The site on chloroplast translation initiation factor IF-1 from Cupressales poses a problem of mixed chemistry. Its strands expose aliphatic side chains among charged ones, and the surrounding loops are largely polar, so a binder has to cover the greasy surface without stranding the polar groups beside it.

The target sequence is: MNKKNYIIVEGLVTEAFPNGMFTVHLDNGEDVLTCISGKIRYKSIRILRGDRVKVELTPYDLRKGRIIFRCPPKSINGYDDDADVIF

The starting design, a helical minibinder of 64 residues, is: MEKEIKKAIKKAQKEKSALKLLFGIHNLANKSDDYRKVAEKAIKLASKYFSPKLIKWYRKILLN

In silico complex, binder last:
């Protein structure tokens, strides 16, 4: 079934706050405020500034999301400049 | 269907929001019998108005 209302996107963690929230700069150039998922918390995965993450978004508030996966540190050349994504 | 896609594109341009169009396409595709077909058509139409980098991003997210 593909009738889900959420979408998963990728981005870079640019700021970590004391309350456990993070700013993620998405690959499309927009920033979202995120919390970690229960699975991330359960696995004791630390999310740090500079980490690449997958973020779950819903249509109800496009400025907020939930970090569901920490991407492995891999691509120095995967750092595409998506700033020209602007209309 | 093309009318609805063009309306979503116009709205995303006014709001300068790639995420707004992303969910606009997602919602239209979800309402259809063939998600992939609708998403591909919408992205192709959007390619006339947005950068190749953004179109590649839409394809990665919606057609993965």
């Amino acid at each position: 079934m593909n009738k889900k209302n959420y979408i998963i996107v990728e981005g870079l963690v640019t700021e970590a706050f004391p309350n456990g929230m993070f700013t993620v700069h998405l690959d499309n150039g927009e920033d979202v405020l995120t919390c970690i998922s229960g699975k991330i918390r359960y696995k004791s995965i630390r999310i740090l500034r500079g980490d690449r993450v997958k973020v779950e978004l819903t249509p109800y508030d496009l400025r907020k999301g939930r970090i569901i996966f920490r991407c492995p540190p891999k691509s120095i050349n995967g750092y595409d400049d998506d700033a020209d994504v602007i209309f | 269907m093309e009318k609805e896609i063009k309306k979503a594109i116009k709205k995303a341009q006014k709001e300068k929001s790639a995420l707004k169009l992303l969910f606009g396409i997602h919602n239209l595709a979800n309402k259809s019998d063939d998600y992939r077909k609708v998403a591909e058509k919408a992205i192709k139409l959007a390619s006339k108005y947005f950068s190749p980098k953004l179109i590649k991003w839409y394809r990665k997210i919606l057609l993965n």

Every structure and binding outcome here is computed, and none comes from an experiment. In the starting model, the binder meets the target mainly through its second and fourth helices.

The first mutant is L54N in helix 4, where the leucine rests against Val85 and Phe87 in the target's tail. The predicted effect is negative. The asparagine only grazes target Asn28, and binder Phe50 also loses Phe87, suggesting that a small hydrophobic cluster comes apart. The starting sequence remains the working design.

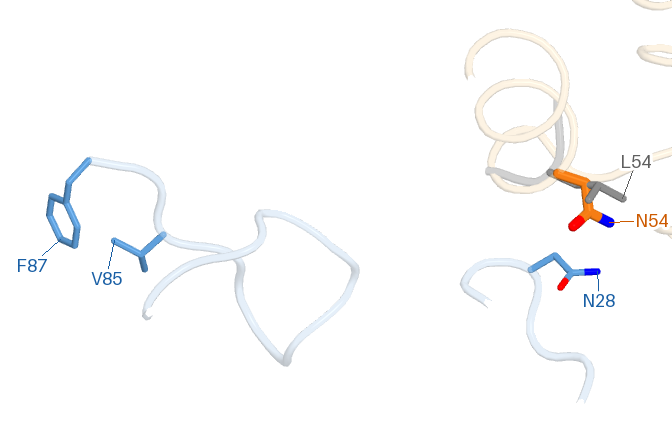
L54N, with the old side chain in gray, the new one in orange, and target Asn28, Val85 and Phe87 in blue. Throughout, dashed lines are the polar contacts of just the one model drawn; a bond that most other predictions lack is treated as absent in the text.

E15L/L19I/H26R/R59E changes two positions without steady target contacts, 15 and 59, and two on helix 2. There, Leu19 touches target Leu26, Glu30, Leu57 and Leu62, while His26 lies against target Asn5 and Ile7 and hydrogen-bonds to the Lys4 backbone. The set is predicted to be beneficial and becomes the working design. Ile19 still packs against Glu30, Leu57 and Leu62, and Arg26 adds a hydrogen bond to the backbone of target Tyr6. Elsewhere, binder Leu54 gains target Asn28, while binder Asn30 and Phe50 lose contacts. Arginine's longer reach may help, but no mutation can be credited alone.

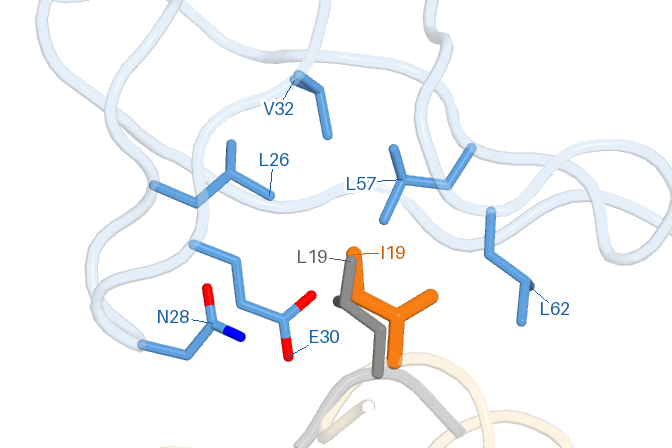
L19I among target Leu26, Glu30, Leu57 and Leu62.

K20A trims a helix 2 lysine that leans on target Leu62. It is predicted to be neutral, and the lysine stays. Alanine hardly reaches Leu62, so that contact probably contributes little.

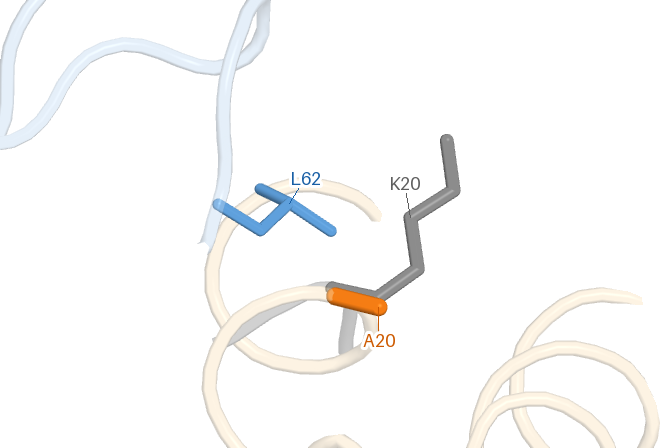
K20A beside target Leu62.

F23L replaces a helix 2 ring that lies among target Tyr6, Ile7, Leu57, Thr58, Pro59 and Leu62. The predicted effect is strongly negative, and the binder can no longer be placed reliably. Leucine is hydrophobic too, but presumably lacks the breadth to span this patch.

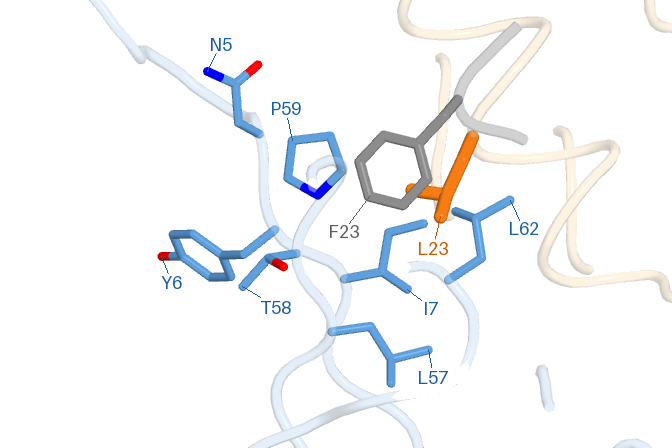
F23L with target Tyr6, Ile7, Leu57 and Pro59.

Y58F removes the hydroxyl from a helix 4 tyrosine that has no lasting contact with the target. This is predicted to be strongly deleterious. Phenylalanine makes no steady contact either, so the interface does not explain the loss.

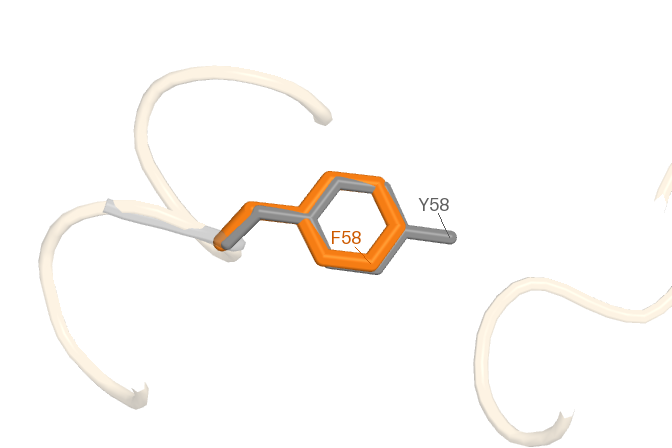
Y58F, with no target residue near enough to draw.

In K10R/K20L/R26H/N27F, binder Lys10 and Asn27 have no regular partners, Lys20 touches target Leu62, and Arg26 bonds to the target backbone at Lys4 and Tyr6. The predicted effect is neutral, so the working design stands. Leu20 keeps Leu62, His26 keeps the Lys4 bond and packing against target Ile7, and the other two remain unengaged. In this company, the Tyr6 bond seems dispensable.

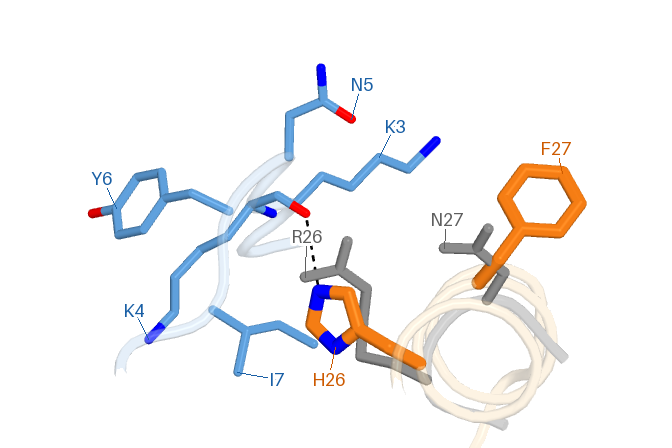
R26H and N27F alongside target residues Lys3 through Ile7.

W57L shrinks the helix 4 tryptophan that covers target Val9, Asp27 and Asn28. The mutation is predicted to be highly deleterious, with no trustworthy bound arrangement. A broad indole can probably bridge the valine and the polar loop where leucine cannot.

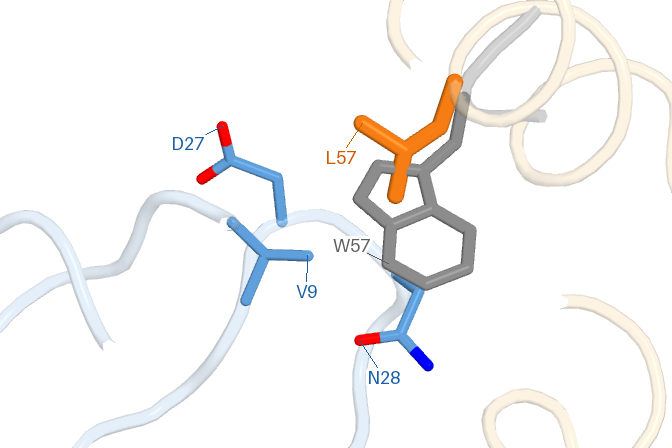
W57L overlaid on the earlier design's pose, with target Val9, Asp27 and Asn28.

I19H puts an imidazole where the binder's isoleucine meets target Glu30, Leu57 and Leu62. A large negative effect is predicted. Histidine keeps both leucines and bonds to the target backbone at Thr58 and Leu62, but loses Glu30. The new bonds apparently do not repay the cost of burying a polar ring.

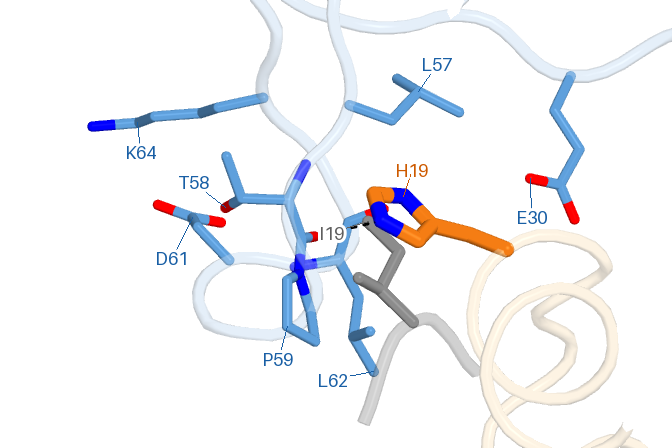
I19H among target Glu30, Leu57, Thr58 and Leu62.

L22F/R26F/K53M/K60L alters both contact helices. Binder Leu22 and Arg26 share target Ile7, Lys53 brushes target Asp27, and Lys60 sits near the like-charged target Arg52. Together the mutations are predicted to be strongly deleterious. No dependable complex emerges to show why, though Phe26 cannot make arginine's hydrogen bonds to the target backbone.

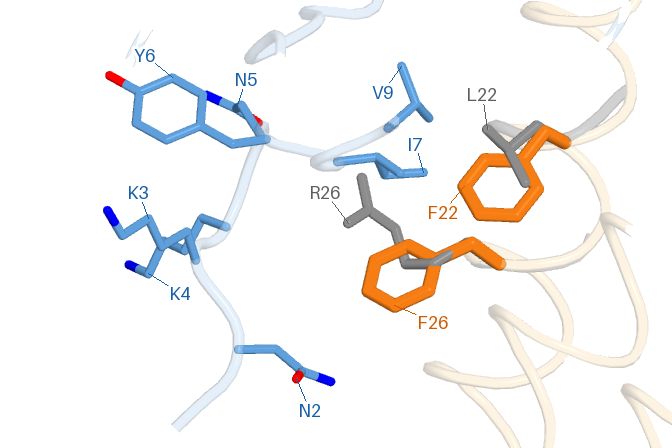
R26F and L22F overlaid on the earlier design's pose, near target Lys4, Tyr6 and Ile7.

S17T/I19L/K53L/L54P changes a loop serine that skims target Glu30 and Leu62, along with Ile19 against the target leucines, Lys53 near target Asp27 and Leu54 on target Asn28. The predicted effect is sharply negative, and the binder's placement becomes uncertain. Since the starting design accommodates Leu19, a proline disrupting helix 4 is the likelier suspect, although it is not tested alone.

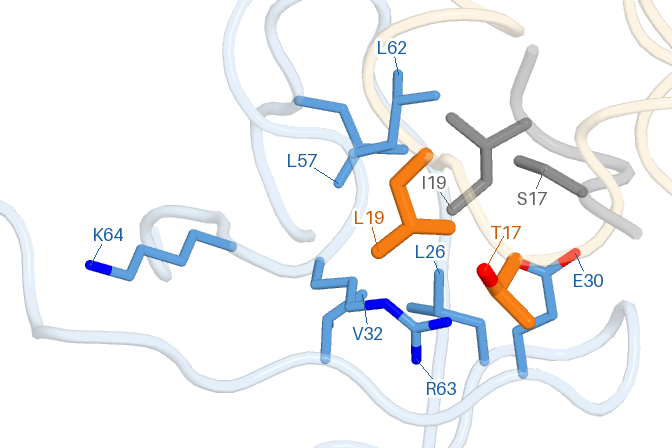
I19L and S17T overlaid on the earlier design's pose, with target Glu30, Leu57 and Leu62.

K16R/L22F/N30Y/I61E involves light contacts from Lys16 and Asn30 to target Glu30 and Asn2, and firmer ones from Leu22 and Ile61 to target Ile7 and Val9, respectively. It is predicted to be very deleterious. Tyr30 gains target Met1 and Asn2, and Phe22 keeps Ile7, but Glu61 trades Val9 for Ile7. Binder Ile19, Phe23 and Arg26 all lose contacts, so gains at the edge may come at the centre's expense.

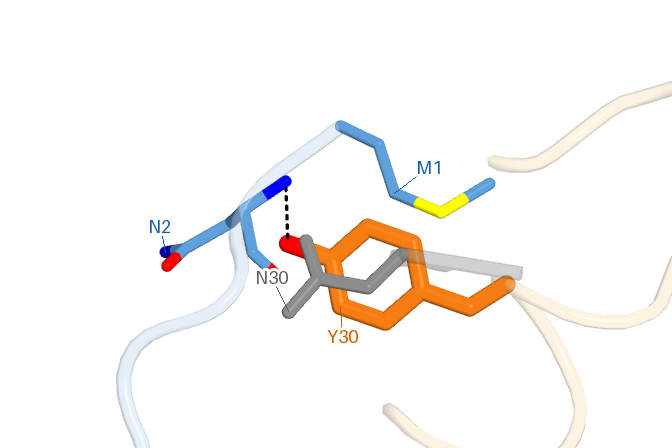
N30Y beside target Met1 and Asn2.

F23E puts a carboxylate in place of the ring that covers target Ile7, Leu57, Pro59 and their neighbours. The predicted effect is strongly negative, and no convincing complex forms in the model. Lost aromatic packing and a charge in a greasy patch probably both count.

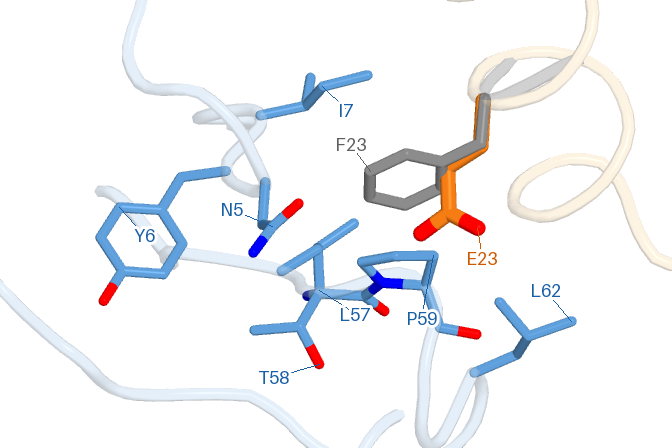
F23E overlaid on the earlier design's pose, with target Ile7, Leu57 and Pro59.

S17H/I19T/R26M/K53H replaces the binder's lightly engaged Ser17 and Lys53, Ile19 on the target leucines, and Arg26 on the target backbone. This mutant is predicted to be highly deleterious. Thr19 leaves the leucines to hydrogen-bond with target Asn28 and Glu30, while Met26 touches target Asn5 and Ile7 without hydrogen bonds. Those losses seem to outweigh gains such as a salt bridge from binder Lys60 to target Glu10.

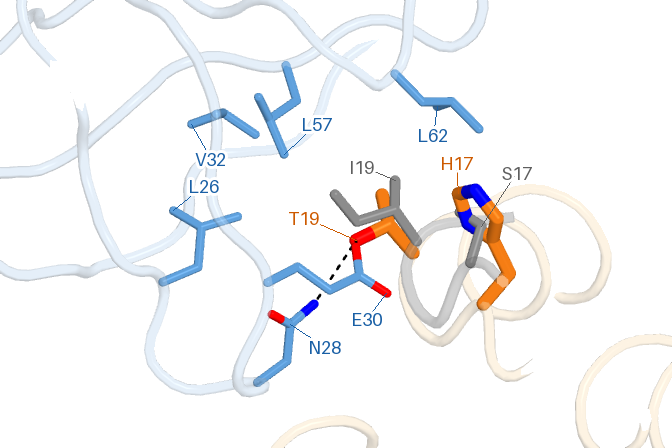
I19T and S17H near target Asn28, Glu30, Leu57 and Leu62.

S17N changes only the loop serine at the fringe of target Glu30 and Leu62. The predicted effect is large and negative. Asparagine makes the same glancing contacts, which leaves the result unexplained.

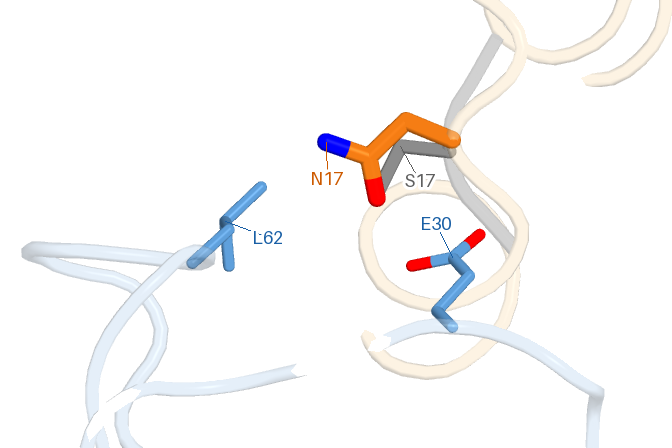
S17N with target Glu30 and Leu62.

L54N now returns in a background where Leu54 rests on target Asn28 rather than the tail. It is predicted to be beneficial and joins the working design. Asn54 hydrogen-bonds to Asn28, and binder Lys53 settles against the same residue. The reversal probably reflects the surroundings: the amide now has a polar partner and no hydrophobic cluster to disrupt.

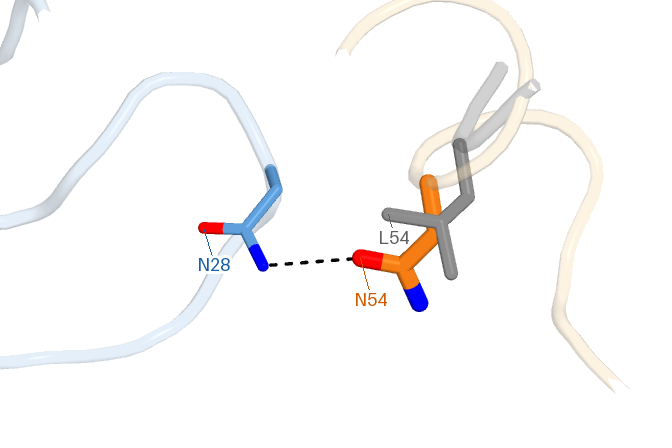
L54N beside target Asn28.

K20A/F23I/R26Y/N30K runs along helix 2, where Lys20 touches target Leu62, Phe23 covers the hydrophobic patch, Arg26 now bonds to the backbone of target Asn5 and Tyr6, and Asn30 has no steady partner. The combination is predicted to be strongly deleterious. Tyr26 engages the target's N-terminal segment extensively, but Ile23 misses target Tyr6, Leu57 and Thr58. Binder Ile19 also loses Leu57, and Asn54 its hydrogen bond. Removing the ring at 23 is a plausible cause, given the single mutants there.

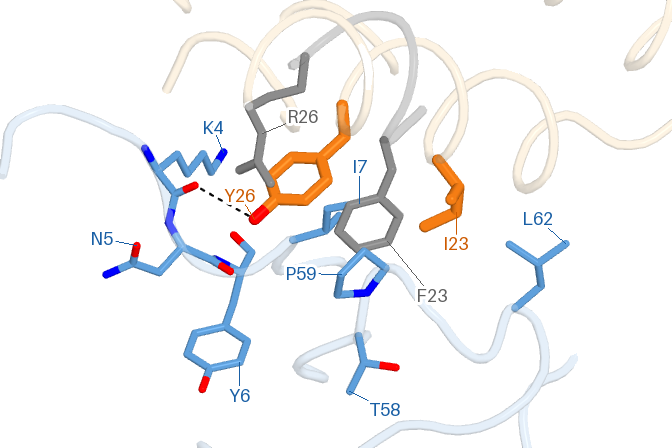
F23I and R26Y with target Lys4 through Ile7, Pro59 and Leu62.

F23G/K53V/K60L/I61P replaces that same ring, plus Lys53 on target Asn28, Lys60 in a salt bridge with target Asp27, and Ile61 on target Val9. Its predicted effect is severely negative, with no reliable docking. Besides giving up packing, glycine and proline may weaken both contact helices.

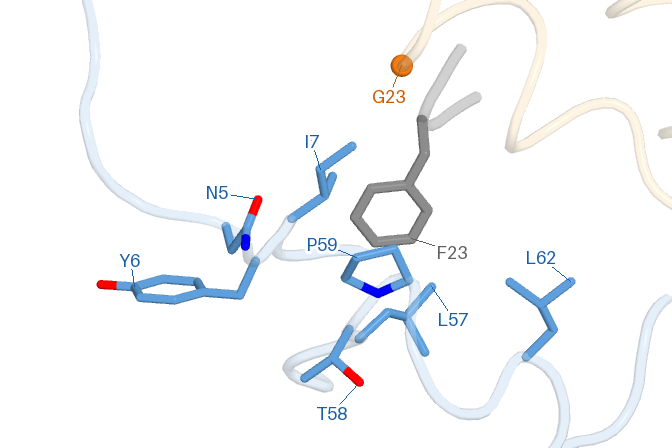
F23G overlaid on the earlier design's pose, with target Tyr6, Ile7, Leu57 and Pro59.

The best design overall carries E15L/L19I/H26R/L54N/R59E. It is predicted to bind far better than the start, and its interface is modelled with confidence.

Its sequence is: MEKEIKKAIKKAQKLKSAIKLLFGIRNLANKSDDYRKVAEKAIKLASKYFSPKNIKWYEKILLN

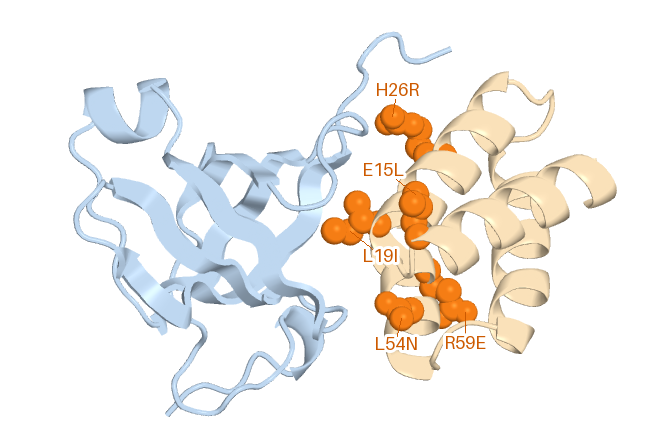
The final complex, with the target in pale blue, the binder in pale orange and the mutated side chains as orange spheres.

The predictions favor a binder with a large aromatic on each contact helix: Phe23 over target Ile7, Leu57 and Pro59, and Trp57 across target Val9, Asp27 and Asn28. Aliphatic side chains surround them, with Ile19 against target Leu26 and Leu57, Leu22 on target Ile7, and Ile61 on target Val9, although the last two are never varied alone. At the rim, the models prefer hydrogen bonding: arginine or histidine at binder position 26 for the target's N-terminal backbone, and asparagine at 54 once that position faces target Asn28. Binder position 20 is forgiving.

The predictions argue against shrinking either aromatic, making position 19 polar and, less directly, putting proline in helix 4. Binder Ser17 and Tyr58 are also best kept, since even modest changes there are predicted to be costly despite little or no contact with the target.